The target is an acyl-coenzyme A thioesterase 13-like protein from the American cockroach, Periplaneta americana, and the sequence used may cover only one domain of it. The site comprises a helix near the N-terminus, a middle stretch that runs from a helix into a loop, and the C-terminal tail.

Target sequence: MSRNGLKFMESLFKKLVTAKDIDRVLENVKITNVGEGSLQAELLLAPEHQNKRGTLHGGMTATLVDMLSTMALMTHEVGVPGVTVDLHISYLKTATTGETVVIDCNTLKAGKSLAFLDIELKMKETGKLIAKASHTKHIGSV

Starting binder, an 88-residue minibinder: NPDDDENNPIVFDVMNFRVRIFRRGGYWIVDATQKKPVKLSKSTIKLIVDGFILFMHEEHGVSPKNLRDTQVHIDPRGKVSIRIILKA

Backbone model:
Amino acid sequence: MSRNGLKFMESLFKKLVTAKDIDRVLENVKITNVGEGSLQAELLLAPEHQNKRGTLHGGMTATLVDMLSTMALMTHEVGVPGVTVDLHISYLKTATTGETVVIDCNTLKAGKSLAFLDIELKMKETGKLIAKASHTKHIGSV
Amino acid sequence: NPDDDENNPIVFDVMNFRVRIFRRGGYWIVDATQKKPVKLSKSTIKLIVDGFILFMHEEHGVSPKNLRDTQVHIDPRGKVSIRIILKA
Repeated sequence: MSRNGLKFMESLFKKLVTAKDIDRVLENVKITNVGEGSLQAELLLAPEHQNKRGTLHGGMTATLVDMLSTMALMTHEVGVPGVTVDLHISYLKTATTGETVVIDCNTLKAGKSLAFLDIELKMKETGKLIAKASHTKHIGSV
Repeated sequence: NPDDDENNPIVFDVMNFRVRIFRRGGYWIVDATQKKPVKLSKSTIKLIVDGFILFMHEEHGVSPKNLRDTQVHIDPRGKVSIRIILKA
């Protein structure tokens, strides 16, 4: 995938993030690879990604999963963002400020009505799984 | 016009689009044409257009306020083509 294709996807992500009024939280997400129905990104964790009274960390993970898997689906030949039907996340390990998380998104199937997306969050240094998610989106005409 | 580079465009593929970017007549032209026909909503087209405008700003220094026109065409096979025109 070309440098210009990657840079365009970064610009597109910024517009999507800004439209949802969550740009401060996601501004440091870096898209590192784009395929056909796939996308990989990285995030260096900072204090704003964590909650002192419990885990907004789970909410941050859900936001990353939702937005980045939607971007991955847009790279598929079907090329539409779709509408979320189901989002399932298993939270397997914690991660802290100063660690880098890799988010790996893949379109498993895009049919006429439904798309099925797979998302993994891993610690960059160790490769250990932080979270695993499944995202089902409606992509048919409504 | 000596700034014209229509015969030597920036070309790349992204998503389901082939993109051509060039200078002509004091304008930047961004042409994005679908490789395969896929129906796109108006909101999806708007997001893609906004993405290209930001891309042109970040990579080529073109202010978003220089936008002059956005053209969307669907050919007989159903392929969407987008043309964005920005003042250079």

Every structure and every effect on binding described here is computed, and none is measured. Each step alters the best design so far, called the parent, and is compared with it. Residues belong to the binder unless marked as the target's.

At the start, the binder's first helix lies along the target's N-terminal helix, meeting it through Leu47, Asp50, Phe52, Leu54, Phe55, Glu58 and Glu59. Phe12 and Val14 on the first strand, and Met15 just beyond it, also touch that helix, while Lys36 forms a salt bridge with target Glu77.

The first step is p.Ser63Asp/p.Gly78His, and predicted binding stays about level with the parent. Neither loop position 63 nor strand position 78 keeps in contact with the target, before or after, so the new side chains have little chance to contribute. Met15 picks up target Leu12, but the parent stays.

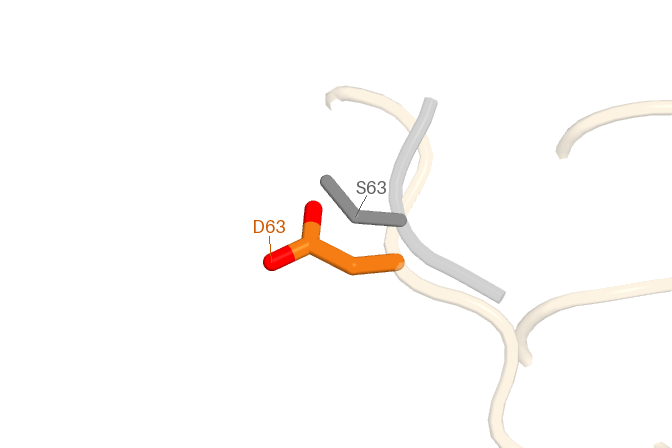
Close-up of p.Ser63Asp with the old side chain in gray and the new in orange; target residues, blue in these views, are too distant to be drawn here. These views use one predicted model apiece and draw its polar contacts as dashes; some don't hold up in repeat predictions, and the text doesn't count them.

The pair p.Phe12Met/p.Glu59Leu appears to have little effect on modelled binding. Phe12 rests against target Asn4 and Gly5, whereas methionine keeps only Asn4. On the helix, Leu59 gives up the glutamate's salt bridge to target Arg3 and its contact with target Lys7, and only grazes target Asn4. That salt bridge seems dispensable, at least in this combination. Neither change is kept.

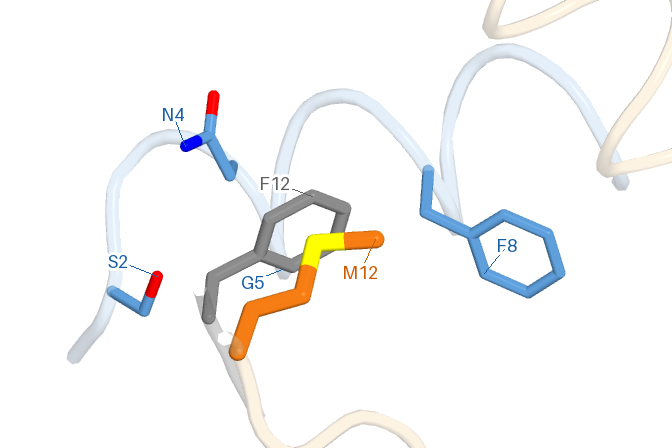
Close-up of p.Phe12Met with target Ser2, Asn4, Gly5 and Phe8.

The p.Glu59Tyr variant is predicted to bind more tightly than the parent. Tyrosine also forgoes the salt bridge to target Arg3, but stays against target Lys7. An aromatic ring offers a broad surface to the hydrocarbon part of a lysine, which may explain the gain, though the contacts alone do not, since a few are lost elsewhere. This design becomes the parent.

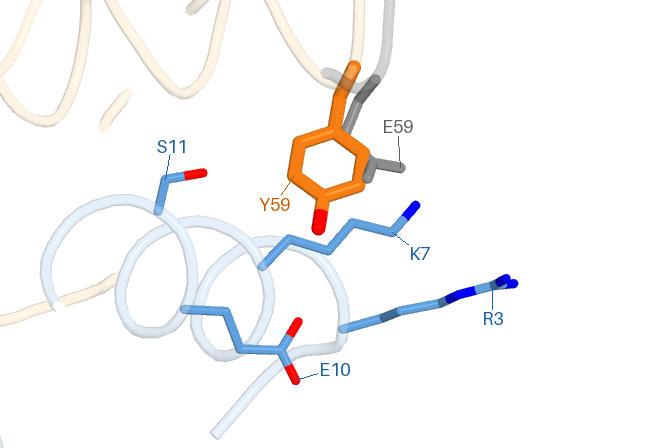
Close-up of p.Glu59Tyr with target Arg3, Lys7, Glu10 and Ser11.

For p.Phe12Asn/p.Lys36Asn, the prediction is much weaker binding. The parent's Phe12 covers target Asn4 and Gly5, and its loop residue Lys36 pairs with target Glu77. The variant cannot be placed reliably on the target, so its contacts are unknown. Asparagine supplies neither a large nonpolar face nor a positive charge, and either loss, or both, could be responsible. The pair is dropped.

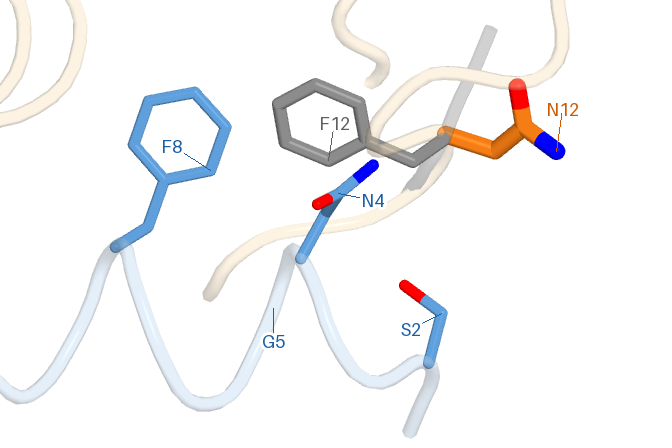
Close-up of p.Phe12Asn with target Ser2, Asn4, Gly5 and Phe8.

With p.Asn16Glu/p.Tyr59Trp, predicted binding deteriorates. Tryptophan lies against target Lys7 as tyrosine does. In the loop after the first strand, Asn16 brushes target Glu77, but glutamate makes no lasting contact, and the salt bridge from Lys36 to that same target residue disappears. Repulsion between the two acids is plausible, although the bulkier ring at 59 may share the blame. The parent stays.

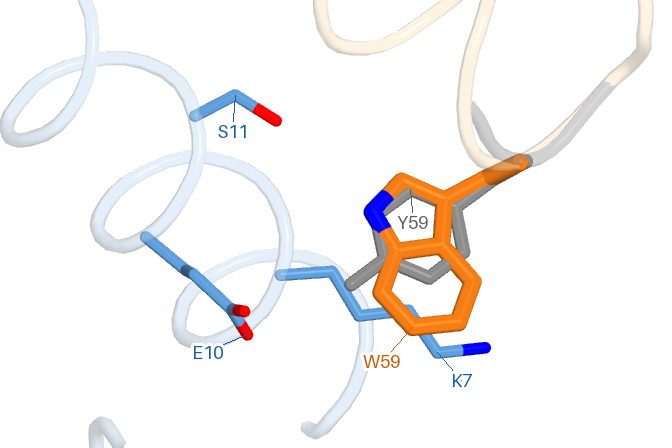
Close-up of p.Tyr59Trp with target Lys7, Glu10 and Ser11, the old binder laid onto the new pose.

The change p.Lys39Arg appears to leave modelled binding where it is. Lysine in this loop just reaches target Ser141, and arginine makes similarly faint contact with target Val80 and Val142. The charge is conserved and no firm interaction forms at this position. Arginine is not adopted.

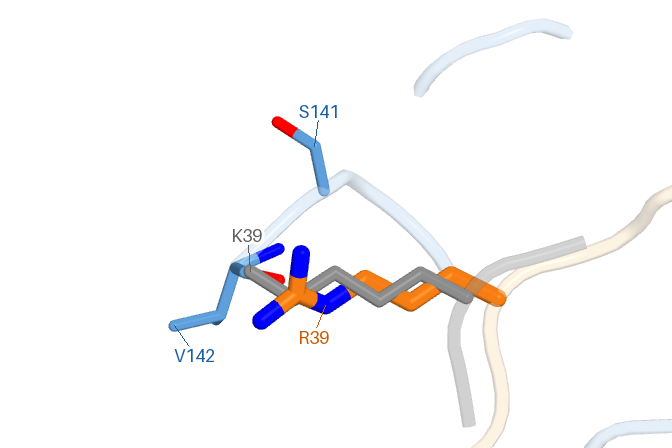
Close-up of p.Lys39Arg with target Ser141 and Val142.

The p.Asp50Tyr/p.Leu54Phe variant is expected to bind far less tightly than the parent. Tyr50 touches target Lys15 as the aspartate does, but without a complementary charge. Leu54 fits among target Ser11, Lys14 and Lys15, whereas phenylalanine keeps only the lysines, and Glu58 loses its hydrogen bond to target Ser11. The larger rings may disturb how the helices meet, though their effects cannot be separated. Both are discarded.

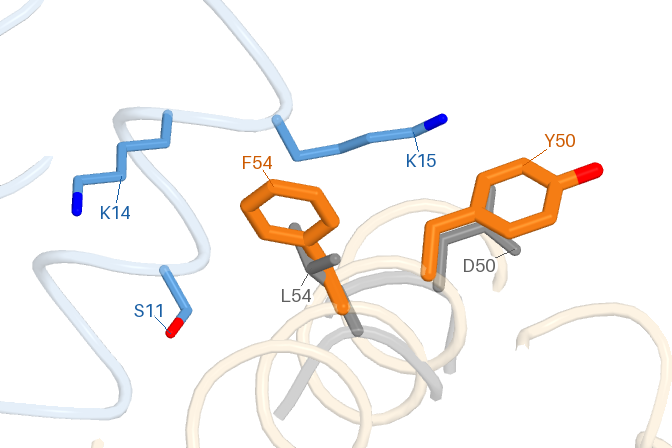
Close-up of p.Leu54Phe and p.Asp50Tyr with target Ser11, Lys14 and Lys15.

For p.Phe12Tyr/p.Leu54Ser, the computed result is weaker binding. Tyrosine preserves the contacts of Phe12 with target Asn4 and Gly5. Ser54 only skims target Ser11 and Lys15, and the hydrogen bond from Glu58 to target Ser11 is again missing. This suggests that leucine is the right size to seat this part of the helix, although neither replacement at 54 is tested alone. The parent stands.

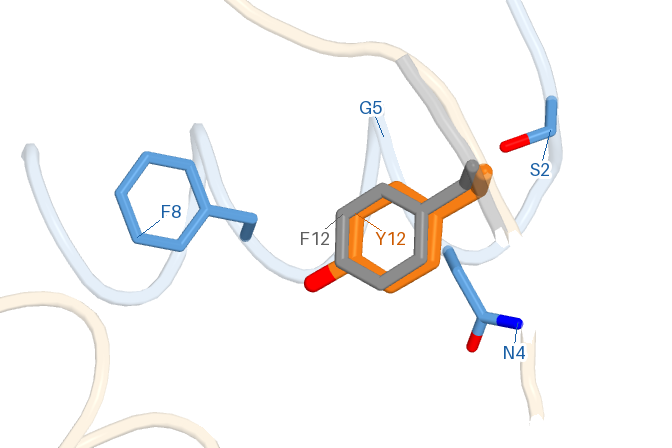
Close-up of p.Phe12Tyr with target Ser2, Asn4, Gly5 and Phe8.

With p.Asn7Ala/p.Val38His, predicted binding improves on the parent. Position 7 stays clear of the target in both forms. Val38, in a loop, lightly touches target Val78 and Val80, while histidine donates a hydrogen bond to the backbone of target Ile139, which a valine side chain cannot do. Lys39 also settles against target Ser141, Met15 reaches target Gly79, and Leu47 regains target Lys15. Histidine is the likelier cause, but it is not isolated, and both changes go into the new parent.

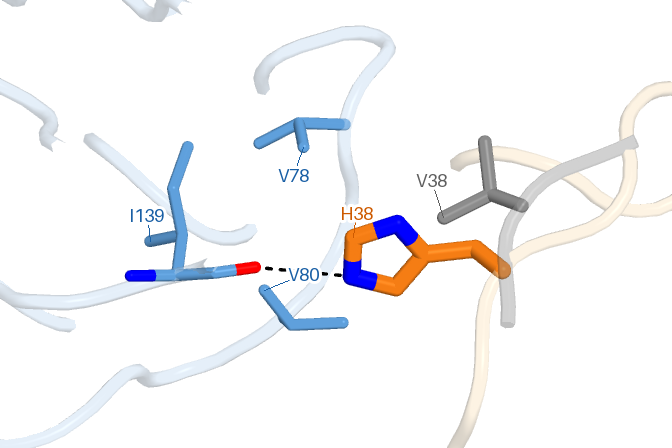
Close-up of p.Val38His with target Val78, Val80 and Ile139.

The pair p.Asn1Ser/p.Pro9Ala appears to make no real difference to predicted binding. Both positions lie in the binder's N-terminal loop, and neither engages the target before or after. Lys39 adds a contact with target Val142, to no evident benefit, and the pair is set aside.

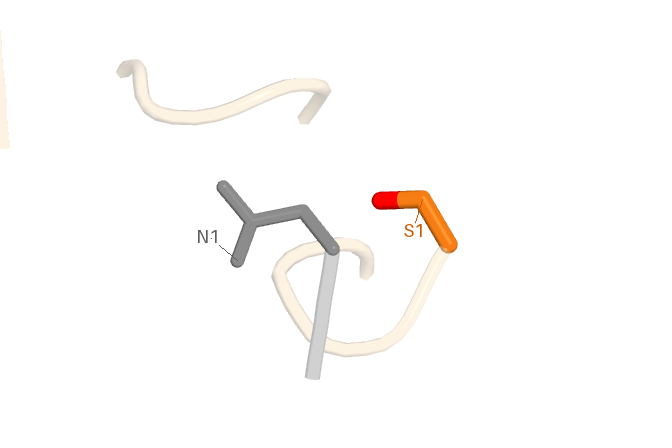
Close-up of p.Asn1Ser, with no target residue near enough to be drawn.

The p.Lys39Arg variant, now made alongside His38, is predicted to bind about as well as the parent. Lysine and arginine both lie against target Ser141, so one long, positively charged side chain seems to serve much like the other. Lysine stays in the parent.

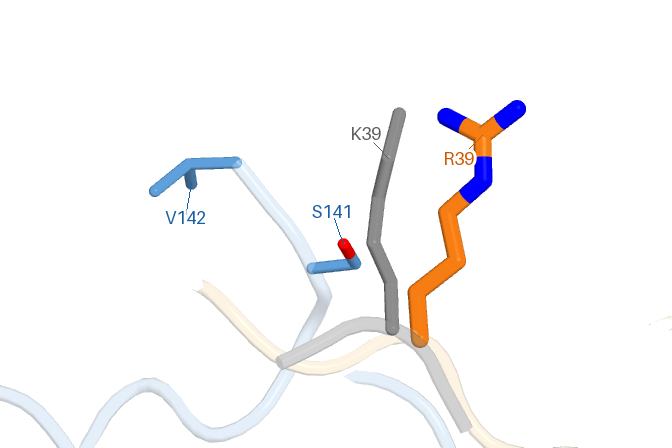
Close-up of p.Lys39Arg with target Ser141 and Val142.

For p.His38Val/p.Tyr59Glu, which restores two starting residues, the prediction is weaker binding. Valine loses the hydrogen bond to target Ile139 and makes only glancing contact with target Glu77, Val78 and Val80. In this parent, Tyr59 hydrogen-bonds to target Glu10 as well as touching target Lys7, and glutamate trades that bond for the old salt bridge to target Arg3. The result supports keeping histidine and tyrosine, without showing how much each contributes.

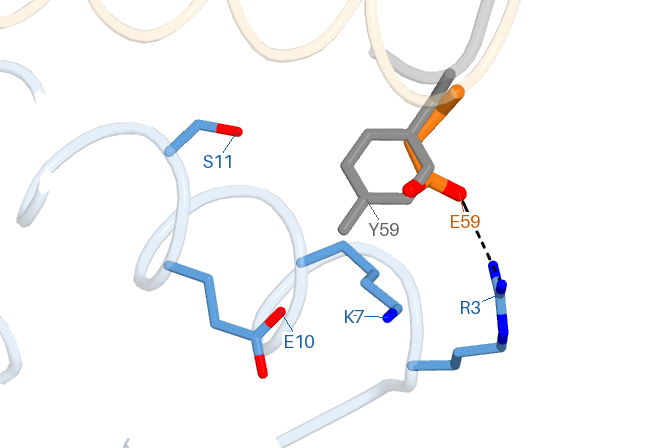
Close-up of p.Tyr59Glu with target Arg3, Lys7, Glu10 and Ser11.

With p.Phe52Met, modelled binding falls below that of the parent. Both side chains reach from the helix to target Phe8, but with methionine, Leu47 loses target Leu12 and Glu58 loses its hydrogen bond to target Ser11. A rigid ring may hold the helix in place better than a flexible chain does. Phenylalanine is retained.

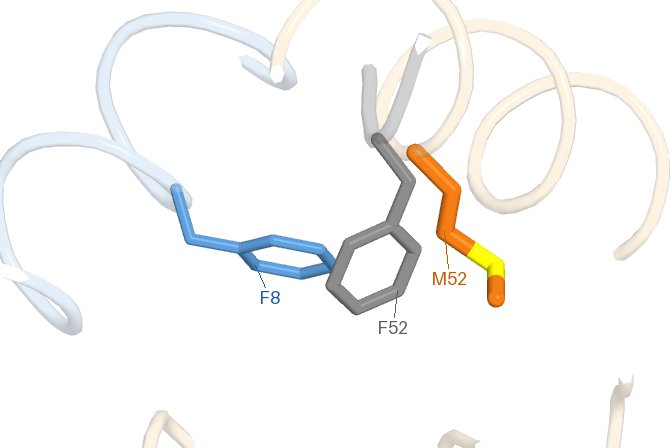
Close-up of p.Phe52Met with target Phe8.

The change p.Phe52His appears to impair predicted binding. Histidine still meets target Phe8, while Leu47 slips from target Lys15 and Val14 gains target Met1. A smaller, polar ring is evidently not enough. Taken with the methionine result, this suggests that the position needs a side chain that is both aromatic and hydrophobic, and Phe52 stays.

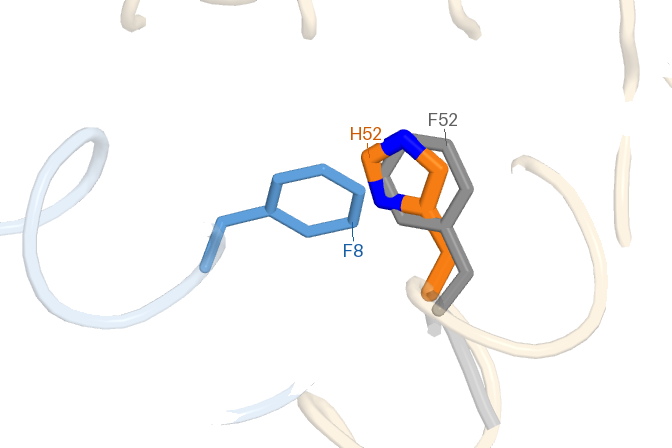
Close-up of p.Phe52His with target Phe8.

The p.Asn16Ile/p.Leu47Tyr variant is expected to bind much less tightly than the parent. Where Asn16 grazes target Glu77 and Val78, isoleucine rests against both and forms a main-chain hydrogen bond with that Glu77. On the helix, Leu47 sits among target Leu12, Lys15 and Leu16. Tyrosine keeps the leucines, exchanges the lysine for target Met74, and hydrogen-bonds to the backbone of target Leu12. The added contacts do not explain the decline. A bulky ring with a hydroxyl may fit this greasy patch poorly, but Ile16 could also be at fault. Neither is carried forward.

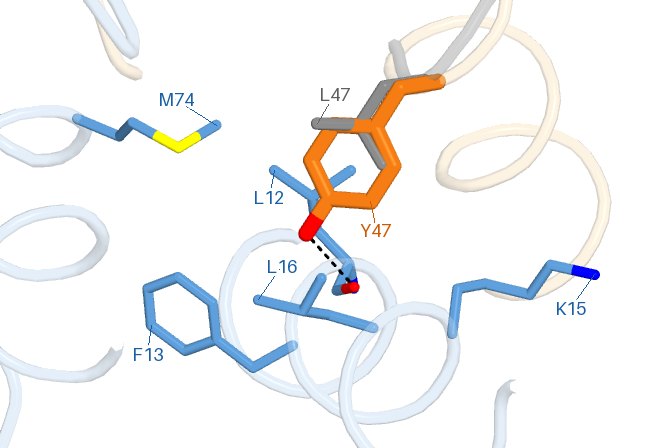
Close-up of p.Leu47Tyr with target Leu12, Phe13, Lys15, Leu16 and Met74.

For p.Leu47Asn, the computed result is a large loss of binding. Asparagine keeps target Leu16 but lets go of target Leu12 and Lys15, and Met15, Lys39 and Leu54 also lose contacts. The amide is close to leucine in size, so polarity is the probable problem in this hydrophobic patch. As a single change, it shows that position 47 matters in its own right, and leucine stays.

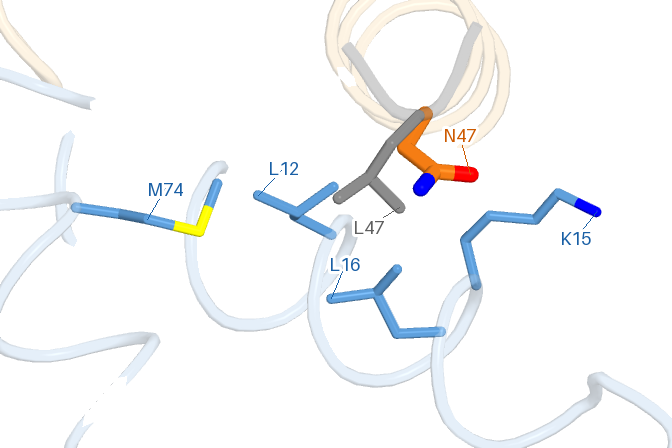
Close-up of p.Leu47Asn with target Leu12, Lys15, Leu16 and Met74.

With p.Met15Val, predicted binding deteriorates sharply. Methionine extends from its loop to target Met9, Leu12 and Gly79, bridging the target's N-terminal helix and middle loop. Valine keeps only the glycine. It is hydrophobic too, but apparently too short to reach the helix, and new contacts elsewhere do not compensate. The change is rejected.

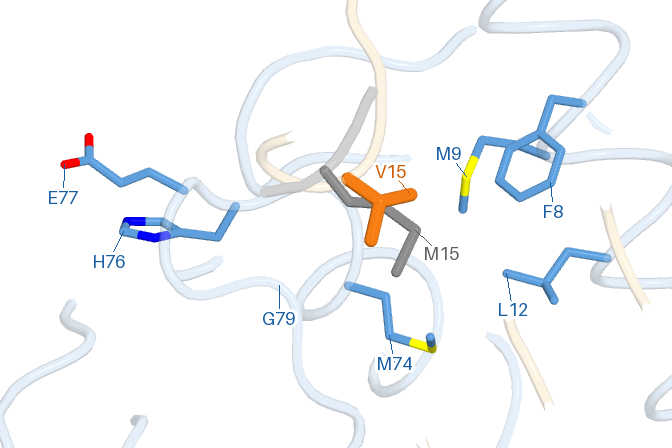
Close-up of p.Met15Val with target Phe8, Met9, Leu12, Met74, His76, Glu77 and Gly79.

The pair p.Pro9Ala/p.Lys39Arg appears to improve modelled binding. Position 9 remains away from the target, and arginine lies against target Ser141 just as lysine does, so these contacts do not account for the gain. Arginine alone makes no clear difference, nor does Ala9 when paired with Ser1, and neither can take the credit. The two go forward together in the new parent.

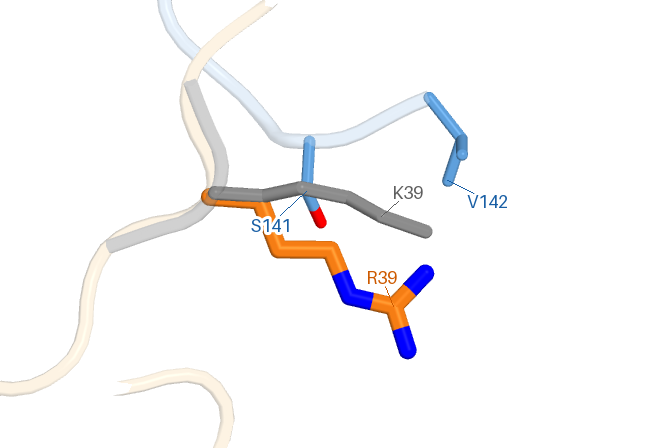
Close-up of p.Lys39Arg with target Ser141 and Val142.

The p.Glu58Ala variant is predicted to bind far more weakly than the parent. From the helix, glutamate hydrogen-bonds to target Ser11 and forms a salt bridge with target Lys14, while alanine reaches neither. Farther off, His38 loses its bond to target Ile139 and Asn16 its main-chain bond to target Glu77. A new salt bridge from Asp50 to target Lys15 does not make up for this. Glu58 seems to help position the whole binder, and it is retained.

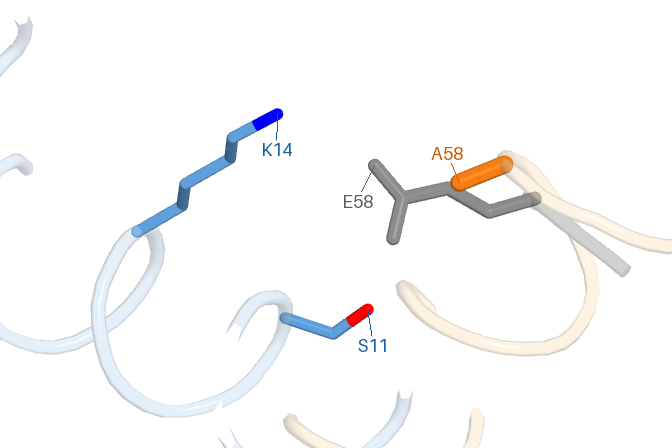
Close-up of p.Glu58Ala with target Ser11 and Lys14.

The best design overall is therefore the parent of that step, carrying p.Asn7Ala/p.Pro9Ala/p.Val38His/p.Lys39Arg/p.Glu59Tyr. It is predicted to bind far better than the starting design, and its interface is modelled with confidence.

Final binder: NPDDDEANAIVFDVMNFRVRIFRRGGYWIVDATQKKPHRLSKSTIKLIVDGFILFMHEYHGVSPKNLRDTQVHIDPRGKVSIRIILKA

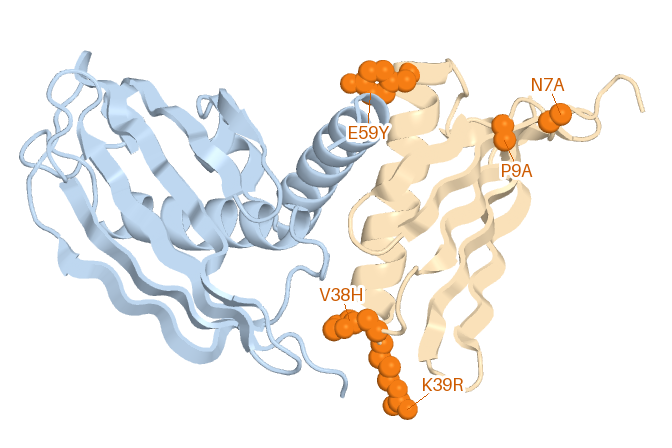
The whole final complex, with the target in pale blue, the binder in pale orange, and side chains that differ from the start as orange spheres.

Against this target, the predictions favor a hydrophobic core laid along the N-terminal helix. They call for leucine at binder position 47 against target Leu12 and Leu16, a long nonpolar side chain such as methionine at 15 to span target Met9, Leu12 and Gly79, and phenylalanine at 52 against target Phe8. Beside this core, they favor glutamate at 58 for target Ser11 and Lys14, and tyrosine at 59 for target Lys7 and Glu10.

Evidence from paired changes is less certain, but supports leucine at 54, histidine at 38 to reach the backbone of target Ile139, a sizeable, largely nonpolar residue at 12, and lysine at 36 opposite target Glu77. Position 39 accepts lysine or arginine, with arginine preferred only alongside Ala9. The predictions argue against polar or shortened side chains in the core and against removing the acid at 58. More tentatively, they discourage bulky rings at 47, 50 and 54, and an acid at 16 facing target Glu77.